# Substitutions in a minibinder against a Dyella racemase family protein

The target, an aspartate/glutamate racemase family protein from Dyella, presents a site where nonpolar side chains, charges and backbone groups lie close together. A binder must fit this mixed surface while paying for the water it displaces. Here a 66-residue minibinder takes on that problem. All structures and outcomes are computed predictions for the interface, not measurements.

Target: MELSRYFQAYVTRLQALQVDGIAMGSNTLCAVARDHGWPASAVPIIDMIAPTARAVAATGKTNIGVLATSATVRSGVYGAAVRRAVPGARVHEVAASELVDYVEKGIVDGVAITETLRKARSGFPAPIDLLVLGCTHFPWLQRAIEDQFGPGVELLDPAHAVAHEVALRRKVPHRDEANEAGVTRFLTTGDARAFEQNLTLLMGPLREGDEVVQVAPVNL

Starting binder: RKRTRRIAIIFDFADFDSKSPASELAAQASLLQFVKKLRSVLDDDDDDDDDDVSIIVFADDGPPPQ

In silico complex, binder last:
Amino acid sequence: MELSRYFQAYVTRLQALQVDGIAMGSNTLCAVARDHGWPASAVPIIDMIAPTARAVAATGKTNIGVLATSATVRSGVYGAAVRRAVPGARVHEVAASELVDYVEKGIVDGVAITETLRKARSGFPAPIDLLVLGCTHFPWLQRAIEDQFGPGVELLDPAHAVAHEVALRRKVPHRDEANEAGVTRFLTTGDARAFEQNLTLLMGPLREGDEVVQVAPVNL
Amino acid sequence: RKRTRRIAIIFDFADFDSKSPASELAAQASLLQFVKKLRSVLDDDDDDDDDDVSIIVFADDGPPPQ
């Protein structure tokens, strides 16, 4: 209930910025919306879960694994969505929250990663042919995951499914006063200066080619 | 003829330990990777009437409400 009100505050603030649509980049908030309802919104909210399930269906694969945090696995949102989109699919969800901790410490390969991935693979009771990367940190581990699961397992990043769904909504109305093509604006409730410094470290100069990157504080 | 769509992304850091500088950097790197993926897909030429997209990333790393 409290997290649902926080989610509504995000949506309300973004609507005040006159956005044409909202794409989810949070598995946890999507799980909350499943349990407690989506916030009220005057613009489309593009889920992470449903588009991912549609992408799974499009592959034609039916032995589906989900690698995610403990919270996401407990919610069951991916399993429910995939079974709805692919009736008869075998879906298993394995929690590997340790991988999040490793990535946050800058650890993306080595024995700790290999052992954790081996344990996660053993948590699937039967061979899988597709693995959903149900955490935004897991693409950093893509090489290690490919090595552990092998070439017979397709990896699916929900970010790609969300992006595809955004692209399908090309007819979303635009506003001429919001003509900021090529601008990416990061709004943070945290320390905007520290965030900007980290982005510079990760991507180099904040203006590169036609893309302009801006960072600003935001209050809910 | 060009249209600009303003698409917001909600990226919530509440599930990450963002209290250390290393954890914050890793979370921000994951967010950047997500944004780059979105940009890449949106920049694909899959029809003649492609629109430019303005992206607003709402990156919330404040404490969750009580």

Substituted residues always belong to the binder, and the residues they touch belong to the target. Each design is made from, and compared with, the best design so far.

## Design 1: G62D

Loop residue G62 only grazes target Y6. What does an aspartate do here?

Result: Predicted affinity is essentially unchanged, and the starting binder stays. D62 merely brushes target T189, so its charge probably has little to act on.

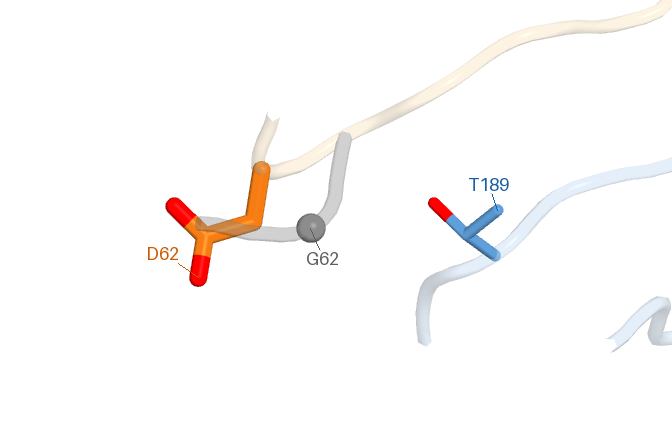
G62D beside target T189, with the old side chain gray, the new one orange and target residues blue. Dashes in these pictures mark polar contacts in a single prediction; some don't hold up in repeat predictions, and the text doesn't count them.

## Design 2: A14R

A14, in a loop, has no steady target contact. How does arginine compare?

Result: Predicted affinity rises, and A14R is carried forward. R14 hydrogen-bonds to target Y10, and binder S30 gains a bond to the target T136 backbone. The longer reach may help, though either bond could contribute.

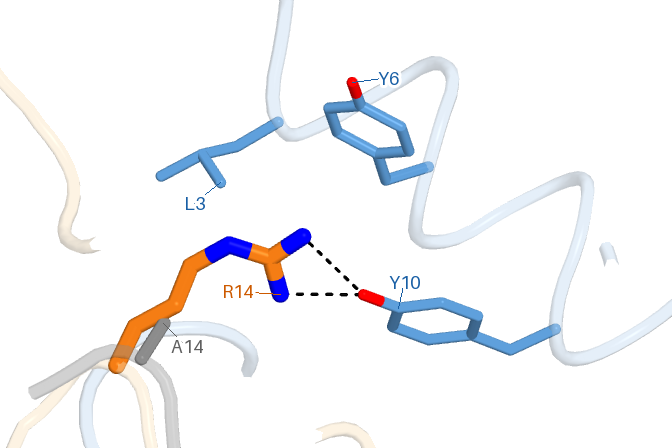
A14R with target L3, Y6 and Y10.

## Design 3: A27S

Helix residue A27 lightly touches target H137. What follows from adding a hydroxyl?

Result: The design ranks lower and is dropped. S27 skims target E104 and H137 without bonding to either, so the hydroxyl may lose water without compensation.

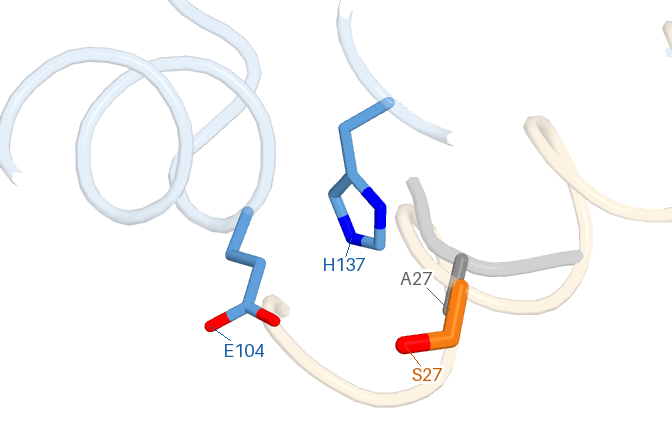
A27S near target E104 and H137.

## Design 4: A8D

In the first strand, A8 rests against target L14 and V19 and pairs with the G21 and A23 backbone. How does aspartate fare?

Result: It is expected to hurt, so alanine stays. D8 keeps target L14 and A23 but loses V19 and G21. A carboxylate likely suits these nonpolar neighbors poorly and disturbs the strand pairing.

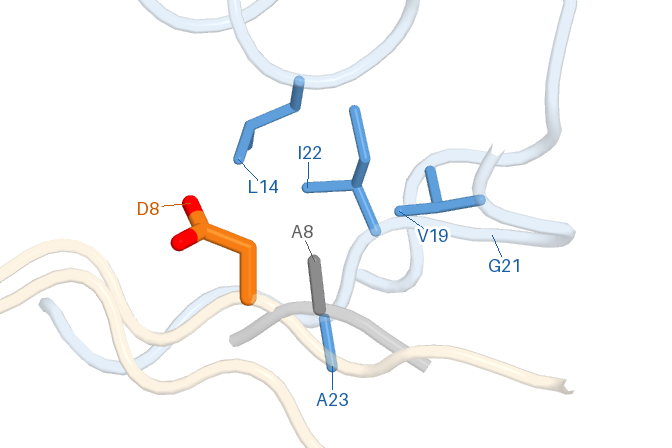
A8D among target L14, V19, G21, I22 and A23.

## Design 5: R3D, L25D, L42Q

Loop residue R3 bonds to target H174 and D176. In the helix, L25 meets target N198, L201 and L202, while L42 meets V166, A167 and R170. What do these replacements do?

Result: Predicted affinity falls, and none is kept. D3 loses the salt bridge, D25 hardly reaches the target, and Q42 retains V166 and A167 while bonding to the A163 backbone. Lost leucine packing is one plausible cost.

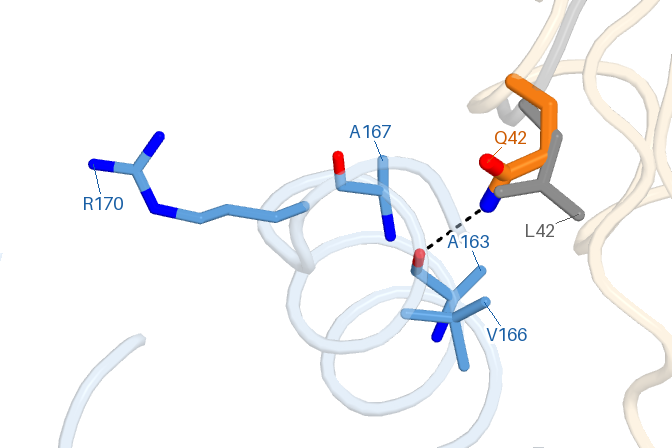
L42Q with target A163, V166, A167 and R170.

## Design 6: T4R, R5E, D15G

On the first strand, T4 makes only glancing contacts and R5 bonds to the backbone of target R170 and V172. Loop residue D15 bonds to target T28. What is the combined effect?

Result: This design ranks lower and is set aside. R4 bonds to the target E180 backbone, E5 lies against D20, and G15 has no steady partner. The lost hydrogen bonds may matter, but no single substitution can be blamed.

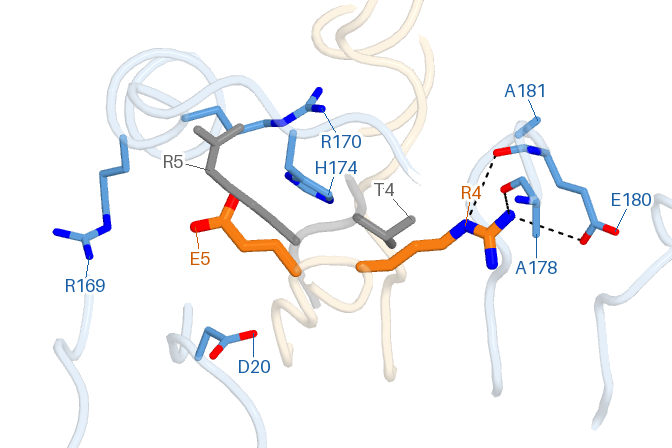
T4R and R5E near target D20, R170, H174 and E180.

## Design 7: I10V, S54A, A59S

I10 nestles among target Y10, L14, I22 and M24. On the second strand, S54 bonds to the target V183 backbone, and A59 pairs with L187 and T189 while touching F195. How does this trio compare?

Result: Predicted affinity drops, so the trio is discarded. V10 loses target L14 and I22, A54 loses its bond, and S59 loses L187 and F195. Thinner packing and weaker strand pairing probably share the cost.

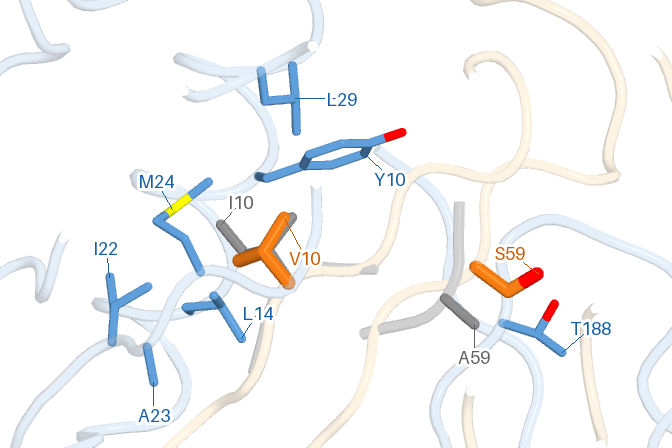
I10V and A59S with target Y10, L14, I22, M24 and T188.

## Design 8: V57E

V57 pairs with the backbone of target R185 and L187 and leans on F186. What happens with glutamate?

Result: The substitution is expected to hurt, and valine remains. E57 pairs with target L187 and T189 instead and contacts T188 and F195. The strand apparently slips, perhaps to keep the charge away from F186.

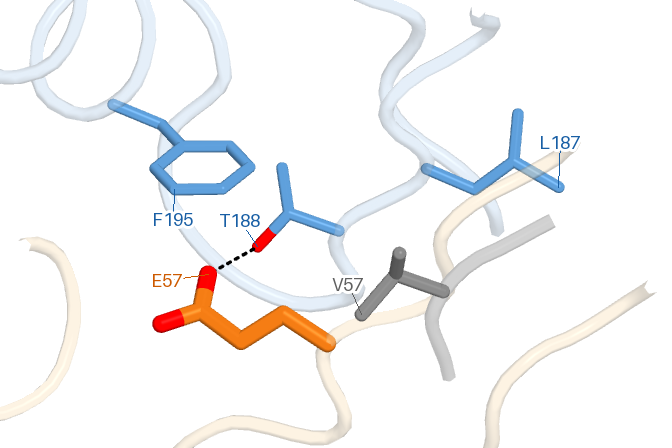
V57E with target L187, T188 and F195, the old binder overlaid on the new pose.

## Design 9: R14G, F16Y, S54D

R14 bonds to target Y10, loop residue F16 touches H137, and S54 bonds to the V183 backbone. Where does changing all three lead?

Result: The ranking holds level, and the best design so far stands. G14 loses its contact, Y16 adds target V100 and a bond to T136, and D54 keeps the V183 bond. Gains may offset losses, or the arginine's bond may be dispensable.

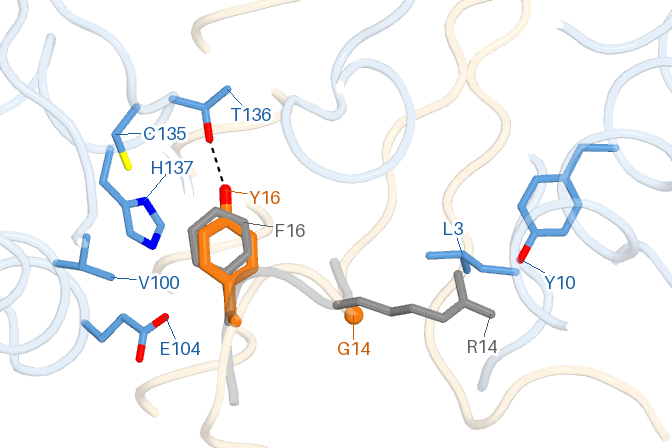
F16Y and R14G with target Y10, V100, T136 and H137.

## Design 10: R5K, F16Y, A26G

R5 bonds to the backbone of target R170 and V172, F16 touches H137, and helix residue A26 sits against E104. How does this combination perform?

Result: Predicted affinity falls, and it is not adopted. K5 loses the target V172 bond, Y16 again reaches V100 and T136, and G26 makes only faint contacts. Binder S23 and S30 also lose bonds, possibly because glycine loosens the helix.

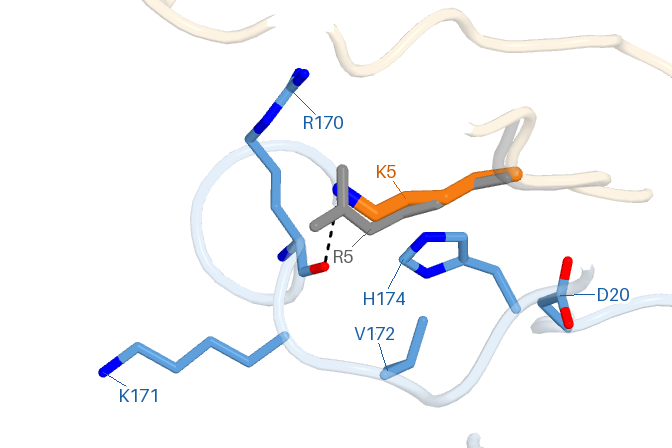
R5K near target R170, V172 and H174.

## Design 11: R1Y, T4Y, F16R

Terminal R1 forms a salt bridge with target D176, T4 is loosely engaged, and F16 touches H137. What do two tyrosines and an arginine offer?

Result: No clear change is predicted, so none is retained. Y1 meets target L168, and Y4 meets D20, G21, I46, V166 and R169, while R16 only grazes E104. The new packing may just balance what is lost.

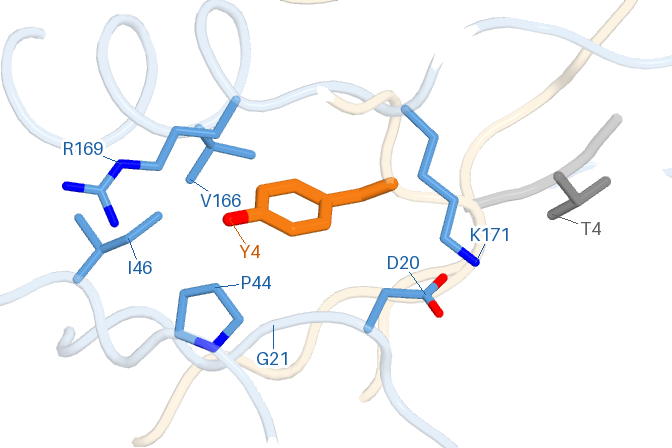
T4Y with target D20, G21, I46, V166 and R169, the old binder overlaid on the new pose.

## Design 12: A8Q, I10M, E24K

A8 and I10 both touch target L14 and pair with the neighboring strand, while helix residue E24 brushes N198. What comes of two longer side chains and a charge reversal?

Result: The design ranks lower and is dropped. Q8 keeps alanine's contacts, M10 trades target I22 for F7 and L29, and K24 stays marginal. These contacts offer no clear explanation.

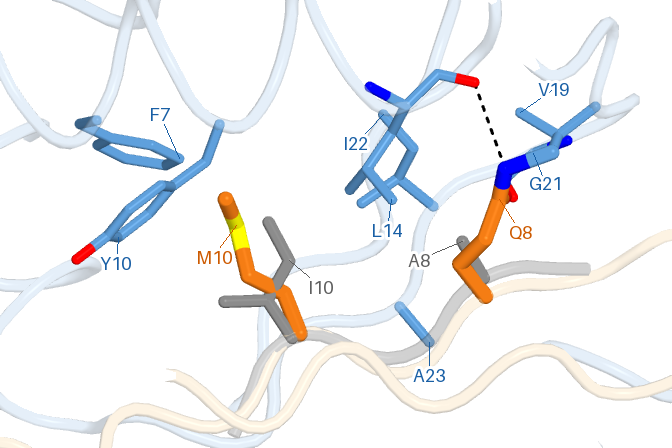
I10M and A8Q with target F7, Y10, L14, V19 and I22.

## Design 13: A29Q, D51Y, D61E

Helix residue A29 touches target W140 and L202. In loops, D51 forms a salt bridge with target R170 and D61 bonds to T189 through its backbone. Do the replacements matter?

Result: Predicted affinity barely moves, and the best design so far stays. Q29 keeps both partners, Y51 loses the bridge, and E61 lies against target G190 and F195. These positions may be tolerant, or the effects may cancel.

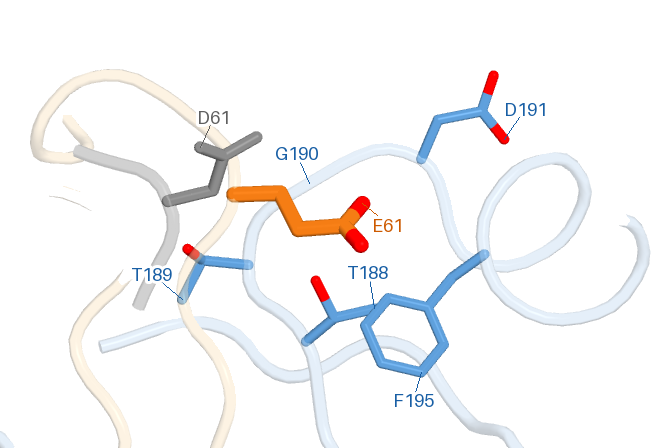
D61E with target T189, G190 and F195.

## Design 14: Q28R, V35N, D60W

In the helix, Q28 bonds to target N198 and V35 touches F186. Strand residue D60 bonds to target Y10 and T189. How do the three substitutions fare?

Result: Predicted affinity falls sharply, and all are rejected. R28 loses its hydrogen bond and N35 loses target F186. W60 contacts target L3, Y6, F7, Y10 and L29, but binder I10 and R14 lose Y10. The added bulk apparently cannot repay these losses.

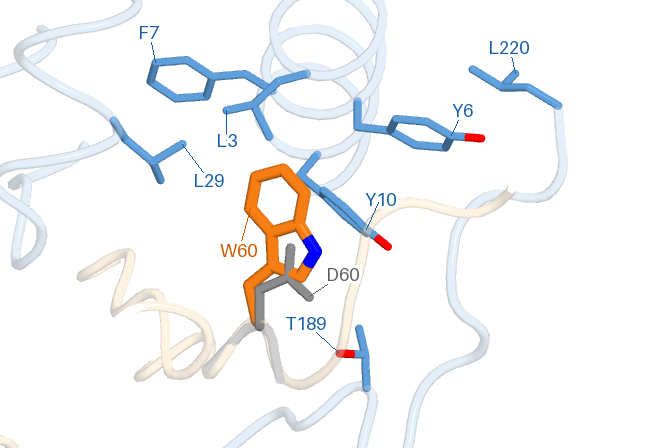
D60W among target L3, Y6, F7, Y10 and L29.

## Design 15: R3L, A8E, D52W

R3 bonds to target H174 and D176, A8 touches L14 and V19, and second-strand D52 touches A181. What does this set do?

Result: It ranks far lower and is abandoned. The pose shifts: E8 forms a salt bridge with target R185, binder I7 pairs with V183 and R185, and L3 and W52 lie near target P173. As with A8D, a charge at position 8 may be displacing the strand, though it is not isolated here.

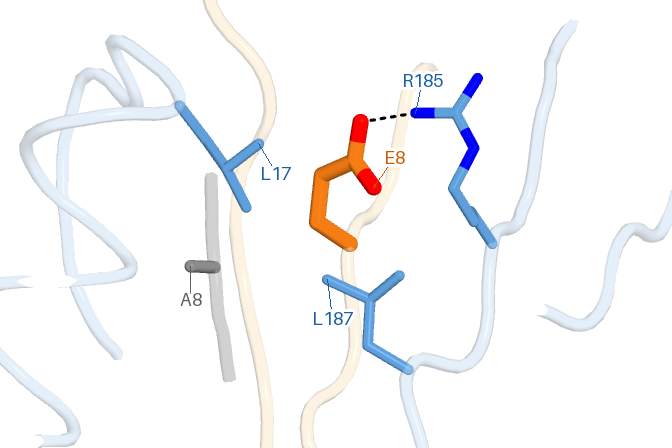
A8E with target L17, R185 and L187, the old binder overlaid on the new pose.

## Design 16: S23R, D45S, V57G

In the helix, S23 bonds to target E104 and D45 touches A167. Strand residue V57 leans on F186. What is expected of these changes?

Result: They are expected to hurt greatly, and none is kept. R23 forms salt bridges with target D101 and E104, and S45 bonds to R170. G57 keeps its backbone pairing but loses F186. That gap, with glycine's flexibility, may outweigh the new bonds.

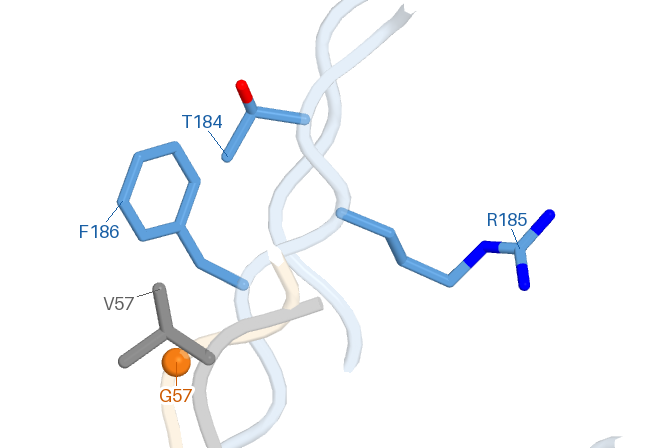
V57G beside target T184, R185 and F186.

## Design 17: D12S, A22Q, Q33L

Strand residue D12 touches target L29. In the helix, A22 brushes target E104 and Q33 rests on W140. How does the new combination rank?

Result: It ranks higher, and all three are carried forward. L33 keeps target W140, while S12 and Q22 make only light contact. Leucine against tryptophan and the removal of a charge beside target L29 are both plausible benefits.

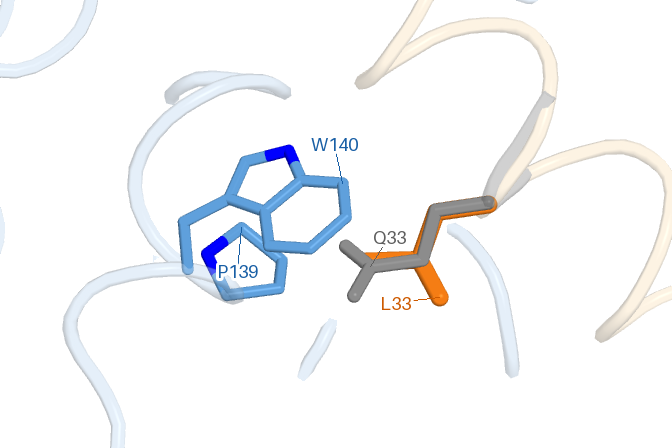
Q33L with target P139 and W140.

## Design 18: R5E, L38F, A59V

R5 now bonds to the target R169 backbone and touches R170 and H174. Helix residue L38 meets target A163 and V166, and A59 meets T188 and F195. What do these substitutions bring?

Result: Predicted affinity rises, and all three are kept. E5 forms a salt bridge with target R170, F38 adds A23 and V162, and V59 retains its packing and strand pairing. Fuller packing and charge matching may both help, but R5E also appears in the lower-ranked design 6, so its own value is uncertain.

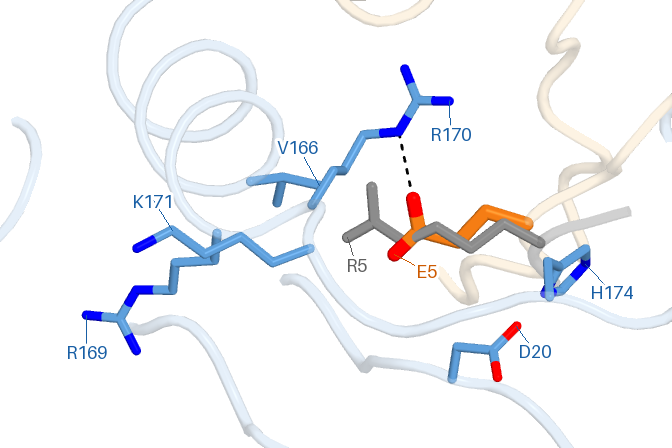
R5E with target D20, R169, R170 and H174.

## What the predictions favor

Design 18 is the best overall, ranking far above the start with a confidently predicted interface. It carries R5E, D12S, A14R, A22Q, Q33L, L38F and A59V.

Final binder: RKRTERIAIIFSFRDFDSKSPQSELAAQASLLLFVKKFRSVLDDDDDDDDDDVSIIVFVDDGPPPQ

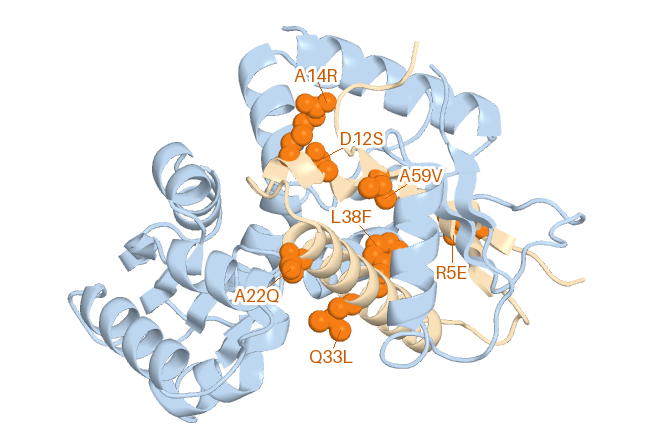
The final complex, with the target pale blue, the binder pale orange and side chains that differ from the start as orange spheres.

The predictions favor two binder strands paired with target backbone: positions 8 and 10 along target G21 to G25, and 55, 57 and 59 along V183 to T189. Their side chains are best kept nonpolar, with a small alanine at 8, isoleucine at 10 and valine at 57 against target F186.

The favored helix presents a hydrophobic face, with binder L25 on target L201 and L202, L33 on W140, and F38 and L42 on V166. Polar groups with partners complete the modelled interface: binder D15 with target T28, S23 with E104, Q28 with N198, S30 with H137, and D60 with Y10. Arginine at binder position 14 is favored over alanine, although it ends up against target L3 rather than bonded to Y10.

The clearest things to avoid are acids at binder positions 8 and 57 and an unpartnered hydroxyl at 27. Combinations placing glycine at 26 or 57, or tryptophan at 60, also rank lower. Extra contacts and salt bridges are not expected to help when they come at the cost of strand pairing or existing nonpolar packing.